Designing a nanobody against a cupin type-2 domain-containing protein

The target was a cupin type-2 domain-containing protein: MVKSVIQKLNWNAIPTEQVNPMMVRQMVYGKEIMIVKMSFKDGFEVPWHQHPNEQISQIFKGICRFWLANQSESIDLKAGEILVIPANVAHKALMIGAVEAVDTFSPPRQDWLDGTDNYLKR

The starting nanobody, numbered sequentially rather than by an antibody scheme, was: QWQLVESGGGLVQAGGSLRLSCTASGFTIRIVLMGWYRQTAGNEREWVAFILTDGSTNYADSVKGRFTISRDNAKNTVYLQMNSLKPEDTAVYYCAAFPQEPPKSPDGKTRYWGQGTPVTVSS

Predicted complex (target, then binder):
């Protein structure tokens, strides 16, 4: 259960999870919103998936190529660029170069909080 | 049919410079994300530098400030200028092209490679 309390946090103190050999993440969340700082190695592919959470992806380093079910062509995000992915739009991604990104989700990703996100752990 | 041909590799002393070239045929580099990778024996290829269609560039930390990727769209050629070379830069260097869409890459490939050009940096 997430309590609605005032917190000052520092990314340097947030636990880092090694999700798989090519991906690490750090999660910060309240009741309604989650932000996740992520690092990816070059060549990592996020497989096709979807979730009920609205997603905003920000790229700070590298290039992330997205494929979205409602789009005929891929979308490349470079440093400084942002993509809004509505709830339940299926998507996949390819990391071109080493990628640093922050994703925002509303509501928080329950599958990430309870460790049932098996699509990332292969 | 997409083809990439690298040239410009060779033997150079530490501290020296080389310029690699990659000439593309079968597509125009103007609308394709292009890059350079390198590979040492027994290891996976590692990325070095990318140039996006808008001309912006991205570099691996190990080469920042020493290597410069560029292109000449009229010659359909991508370059890698390598300065202040170190023995650790010794590798086979590969040009890479990234197809924009899976349908435009019917075999499912997410990137295409050249044949490679070897670079040896002696101490």
């Amino acid at each position: 259960m997430v309590k609605s309390v005032i917190q000052k946090l520092n990314w340097n103190a947030i636990p880092t999870e090694q999700v798989n050999p090519m991906m690490v993440r750090q999660m910060v969340y309240g009741k309604e919103i989650m932000i996740v700082k992520m690092s990816f190695k070059d060549g990592f592919e996020v497989p096709w998936h979807q979730h009920p959470n609205e997603q905003i992806s920000q790229i700070f380093k590298g290039i992330c190529r997205f494929w979205l079910a409602n789009q005929s062509e891929s979308i490349d995000l470079k440093a400084g660029e942002i993509l809004v992915i509505p709830a339940n739009v299926a998507h996949k991604a390819l990391m071109i170069g080493a990628v640093e990104a922050v994703d925002t989700f509303s509501p928080p990703r329950q599958d990430w909080l309870d460790g049932t996100d098996n699509y990332l752990k292969r | 049919q997409w083809q990439l041909v690298e040239s410009g590799g060779g033997l150079v002393q530490a501290g020296g410079s080389l310029r690699l070239s990659c000439t593309a045929s079968g597509f125009t580099i103007r609308i394709v994300l292009m890059g350079w990778y390198r590979q040492t024996a027994g290891n996976e290829r590692e990325w070095v530098a990318f140039i996006l269609t808008d001309g912006s560039t991205n570099y691996a930390d190990s080469v920042k400030g020493r290597f410069t990727i560029s292109r000449d769209n009229a010659k359909n050629t991508v370059y890698l200028q390598m300065n202040s070379l170190k023995p650790e830069d010794t590798a086979v260097y590969y040009c890479a092209a990234f197809p924009q869409e899976p349908p435009k890459s019917p075999d499912g490939k997410t990137r295409y490679w050249g044949q490679g050009t070897p670079v040896t940096v002696s101490s």

All structures and outcomes here were computed predictions, and none was measured.

The first mutant had two replacements in CDR3, F to A at position 98 and R to L at position 111. F98 had rested against the target's I96, while R111 only grazed its G43 and L94. The pair was predicted to be very harmful, and the starting design remained the current lead. No reliable binding pose emerged. Losing the aromatic ring may have left a hydrophobic gap, though either replacement could have been responsible.

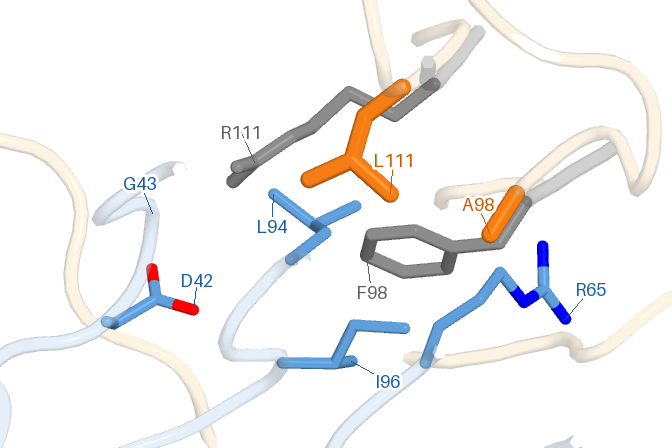
F to A at position 98 and R to L at position 111, with old side chains gray, new ones orange, and target residues including G43, L94 and I96 blue. Only one of the repeated predictions is pictured each time, with dashes for its possible hydrogen bonds; the text goes by what most predictions agree on, which may be fewer bonds.

P to W at position 99 altered a CDR3 residue whose backbone hydrogen-bonded to the target's R65. This mutant came out far behind in the prediction and could not be placed with confidence. Proline restricts the backbone, so it may have held the loop in shape for that bond; tryptophan may also have been too bulky.

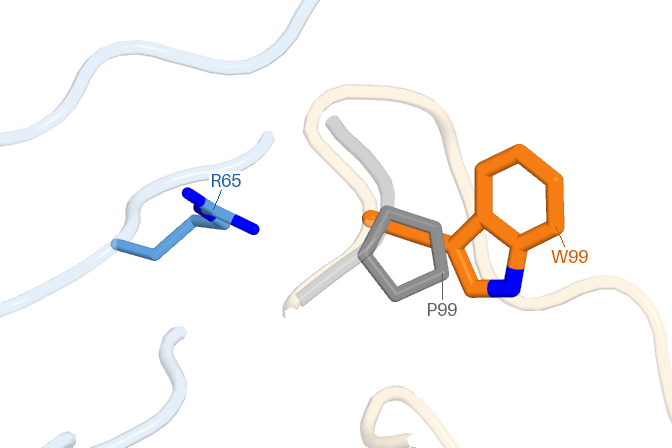
P to W at position 99, shown with the target's R65.

Next came F to I at position 98 and K to N at position 104, both in CDR3. F98 had touched the target's I96, whereas K104 had no consistent partner. By the score, the mutant was inferior to the current lead. Its pose was uncertain. Isoleucine is hydrophobic, but perhaps a branched chain could not stand in for a flat ring; the share of position 104 was unknown.

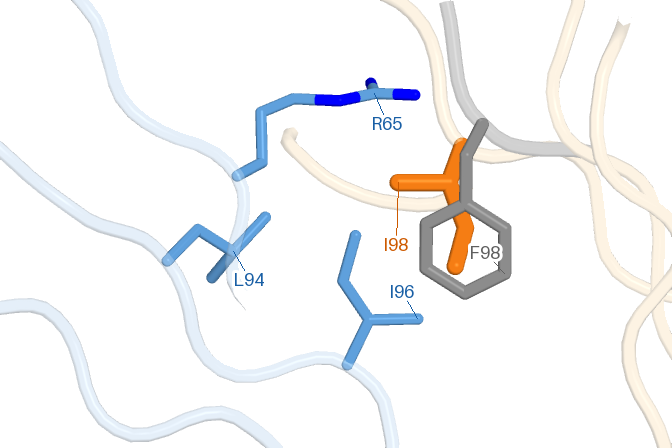
F to I at position 98, with the target's R65, L94 and I96.

In CDR1, L to F at position 33 changed a side chain that lay against the target's I63 and I96. The replacement was predicted to be strongly harmful. No convincing complex was modelled, possibly because a rigid ring did not fit the space leucine had filled.

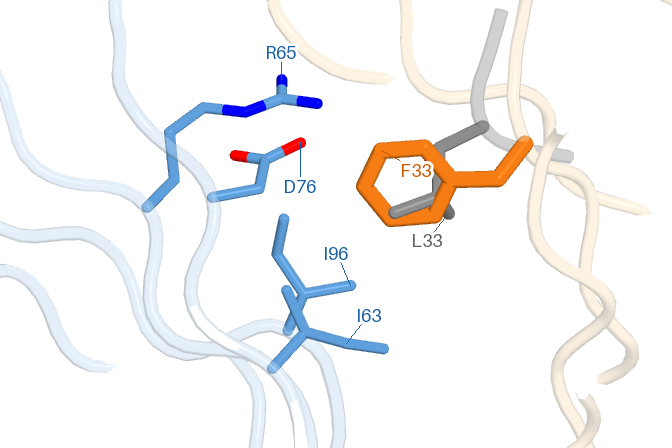
L to F at position 33, with target residues including I63 and I96.

Another mutant combined D to L at position 54, in CDR2, with R to P at position 111. D54 had formed a salt bridge with the target's K78, and R111 had brushed its G43 and L94. The combination came out far behind in the prediction, without a dependable pose. Leucine cannot pair with lysine's charge, and proline may have distorted CDR3, so there were two plausible causes.

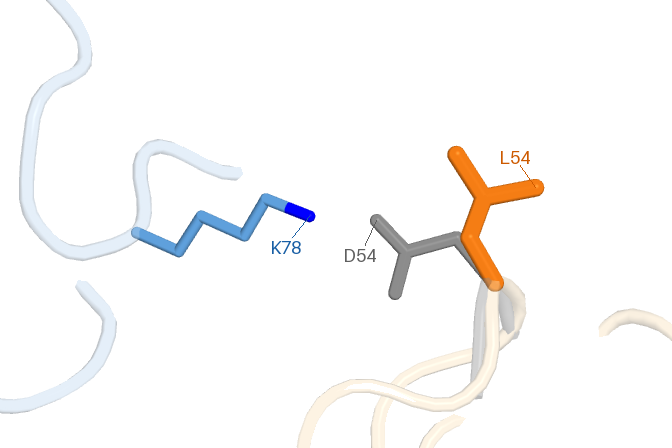
D to L at position 54, with the mutant laid onto the earlier design's pose beside the target's K78.

L to Y at position 33 again replaced the leucine that met the target's I63 and I96. This mutant was far inferior by the score, and its placement was unresolved. With phenylalanine and tyrosine faring alike, the ring's bulk seemed a likelier problem than the hydroxyl.

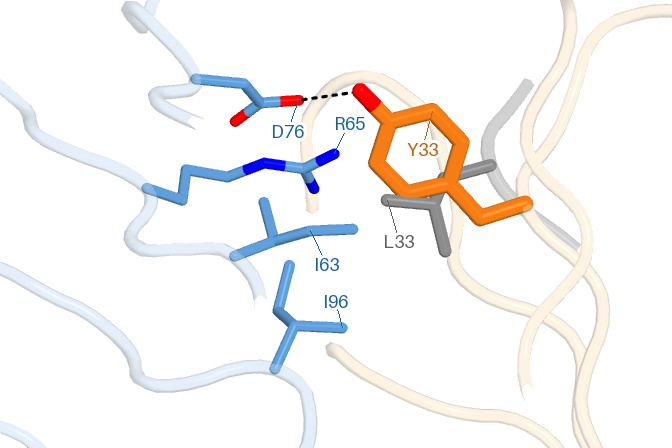
L to Y at position 33, with the target's I63, R65, D76 and I96.

D to W at position 54 changed only the aspartate paired with the target's K78. It was predicted to be very harmful. There was no trustworthy pose to inspect, but a large neutral ring would have given up the salt bridge and might have crowded the site.

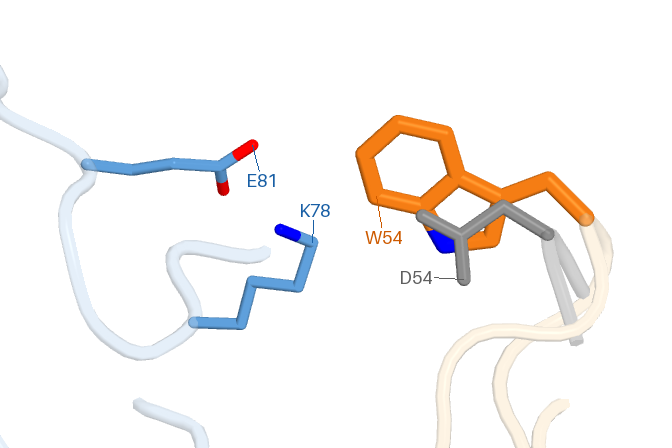
D to W at position 54, shown with the target's K78 and E81.

L to N at position 33 was then tried with F to S at position 50, in CDR2. Both original residues had contacted the target's I63 and I96, and F50 also reached its G97. In the prediction, the mutant came out far behind. It had no well-defined pose, probably because two smaller, polar side chains were poor partners for a hydrophobic patch.

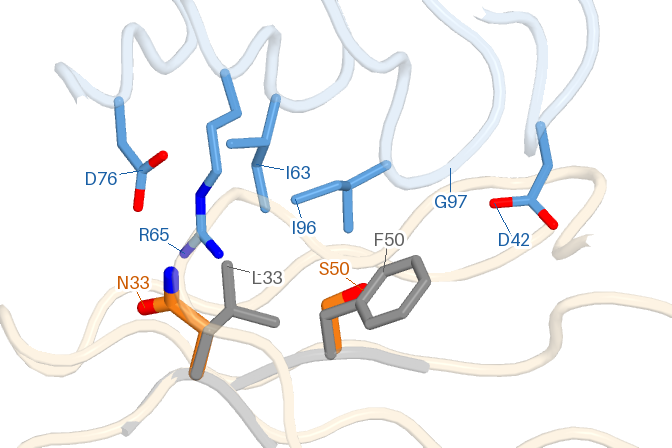
L to N at position 33 and F to S at position 50, laid onto the earlier design's pose, with target residues including I63, I96 and G97.

E to I at position 101 replaced a CDR3 glutamate that only skimmed the target's W67. The change was predicted to be harmless but no improvement, so it was not kept. I101 pressed against W67 and hydrogen-bonded to it through the backbone, while the binder's P103 gained contact with the target's W48 and S72. However, the binder's W47 lost its contact with the target's D42, as did the binder's P102 with W67. The gains and losses may have cancelled.

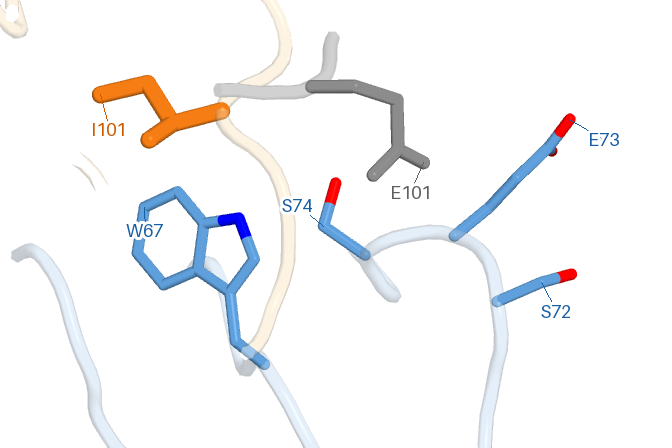
E to I at position 101, with the target's W67, S72, E73 and S74.

The next mutant paired L to I at position 33 with E to D at position 101. L33 had leaned on the target's I63 and I96, and E101 had lightly touched its W67. It came out about level in the prediction, leaving the current lead unchanged. I33 kept both hydrophobic contacts, suggesting that an aliphatic chain of leucine's size fitted there. D101 lay against the target's E73, bringing like charges together. New hydrogen bonds from the binder's Q100 to the target's R65 and S74 backbone may have offset that repulsion.

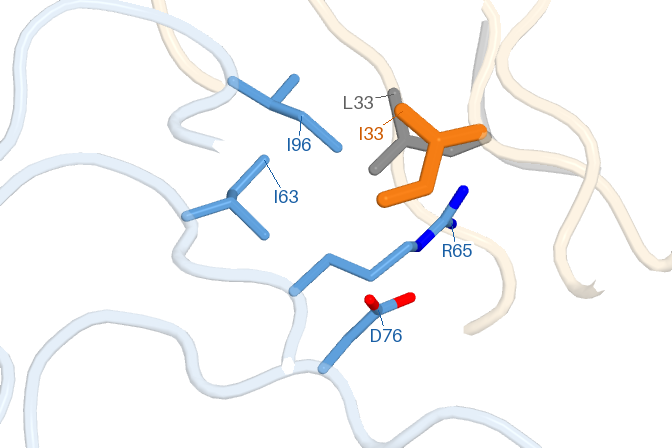
L to I at position 33, with target residues including I63 and I96.

L to F at position 33 was also combined with K to A at position 104. L33 had sat on the target's I63 and I96, while K104 made no lasting contact. The result was far inferior by the score, with no reliable pose. The phenylalanine replacement had done similarly alone, so it was probably enough to explain this.

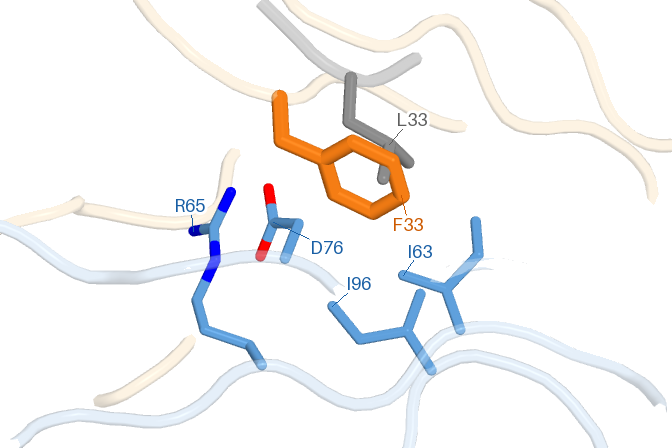
L to F at position 33, shown with the target's I63, R65, D76 and I96.

Two CDR3 neighbours changed next, Q to S at position 100 and E to K at position 101. The backbone of Q100 had hydrogen-bonded to the target's S74, and E101 had grazed its W67. This mutant came out ahead in the prediction and became the current lead. S100 formed a backbone-to-backbone hydrogen bond with S74, and K101 lay along the target's E73 in a salt bridge. The binder's T110 also gained a hydrogen bond to the target's E45. A positive charge near E73 plausibly helped, though neither replacement was tested alone.

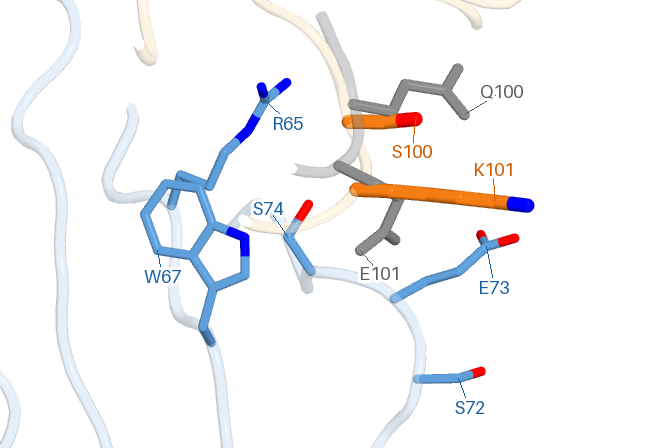
Q to S at position 100 and E to K at position 101, with target residues including W67, E73 and S74.

On that new background, L to D at position 52 altered a CDR2 residue nestled against the target's I63 and K78. It was predicted to be severely harmful, and the binding pose was uncertain. Although aspartate could in principle attract lysine, leucine had probably served as a nonpolar cover for I63 and the hydrocarbon stem of K78.

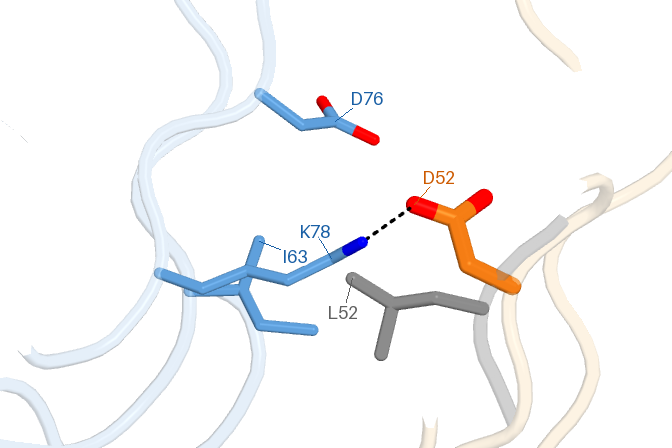
L to D at position 52, with the target's I63, D76 and K78.

D to Y at position 54 revisited the salt-bridge partner of the target's K78. Against the current lead, it was far inferior by the score and yielded no credible pose. Every mutant lacking this aspartate had fared badly, which suggested that its charge mattered, although all the substitutes were also bulkier.

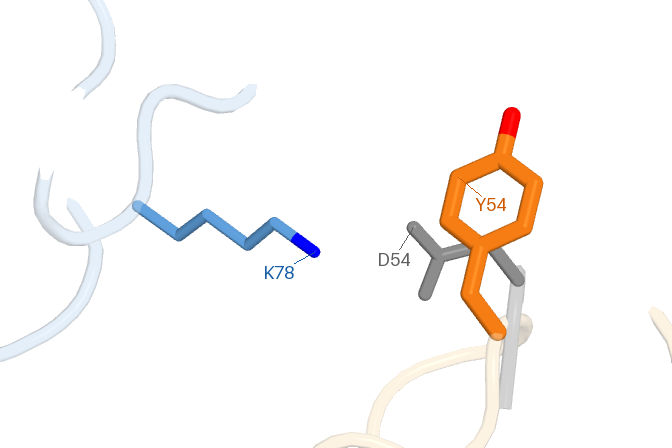
D to Y at position 54, shown with the target's K78.

D to E at position 107 lengthened a CDR3 side chain that had no persistent contact with the target. The replacement was predicted to be very helpful, and the mutant became the current lead, retaining S100 and K101. E107 had no regular partner either, but the binder's F98 now reached the target's L94, and the binder's P103 met the target's W67. Direct contacts at position 107 did not explain the gain; a shift in the loop's shape was one possibility.

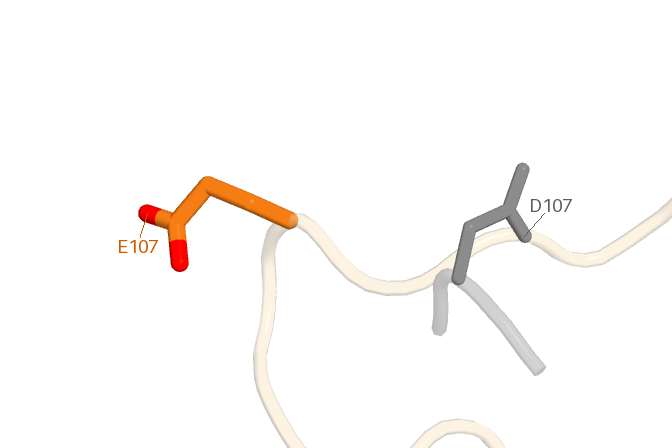
D to E at position 107, with the old binder laid onto the new pose and no target residue near enough to draw.

F to Y at position 98 came together with T to Y at position 110, both in CDR3. F98 had touched the target's L94 and I96, with a backbone hydrogen bond to its R65. T110 had hydrogen-bonded to the target's E45 and rested on its W67 and L94. The mutant came out far behind in the prediction and was dropped. Y98 kept the old contacts, while Y110 held on to L94 but traded E45 and W67 for a hydrogen bond to the target's G43 backbone. Elsewhere, the binder's W47 and P103 lost the target's D42 and W67, respectively. The binder's S100 still bonded to the target's S74, though no longer backbone to backbone, and the binder's S56 gained packing against the target's K78. The added bulk may have shifted the interface, but neither replacement could be singled out.

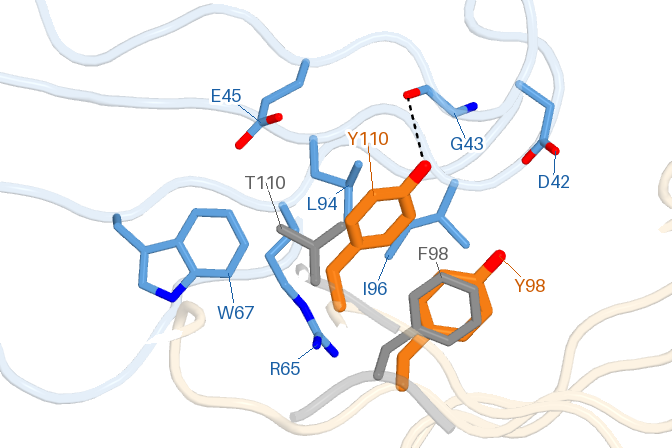
F to Y at position 98 and T to Y at position 110, with target residues including G43, E45, W67, L94 and I96.

The best design overall, far superior to the start by the score, carried Q to S at position 100, E to K at position 101 and D to E at position 107: QWQLVESGGGLVQAGGSLRLSCTASGFTIRIVLMGWYRQTAGNEREWVAFILTDGSTNYADSVKGRFTISRDNAKNTVYLQMNSLKPEDTAVYYCAAFPSKPPKSPEGKTRYWGQGTPVTVSS

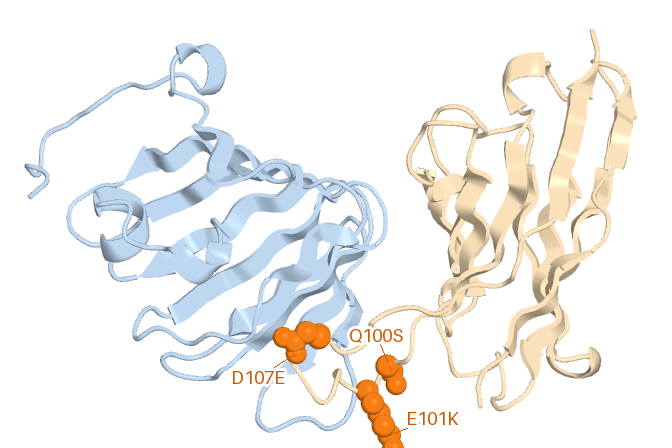
The whole final complex, with the target pale blue, the binder pale orange and side chains that differ from the start as orange spheres.

Its interface was modelled with confidence. The predictions favored hydrophobic cover over the target's I63, L94 and I96: a leucine-sized aliphatic chain at binder position 33, leucine at 52, and phenylalanine at 50 and 98, although those phenylalanines were never changed alone. Polar pairs completed the site. The binder's D54 and S56 engaged the target's K78, the binder's D61 paired with the target's K61, and the binder's Y37, W47 and R111 met the target's D42, with R111 now forming a salt bridge.

In CDR3, the predictions favored proline at 99, with its backbone bond to the target's R65, and serine at 100 together with lysine at 101. In the final model S100 hydrogen-bonded to the target's W67, E73 and S74, while K101 touched E73 without the earlier salt bridge. The binder's P102, P103 and T110 gathered around W67, with T110 also bonding to the target's E45. Glutamate was preferred to aspartate at 107, apparently through an indirect effect.

The predictions argued against aromatic rings at binder position 33, aspartate at 52, bulky neutral residues at 54 and tryptophan at 99. They also disfavored small polar residues at 33 and 50 together, and paired tyrosines at 98 and 110.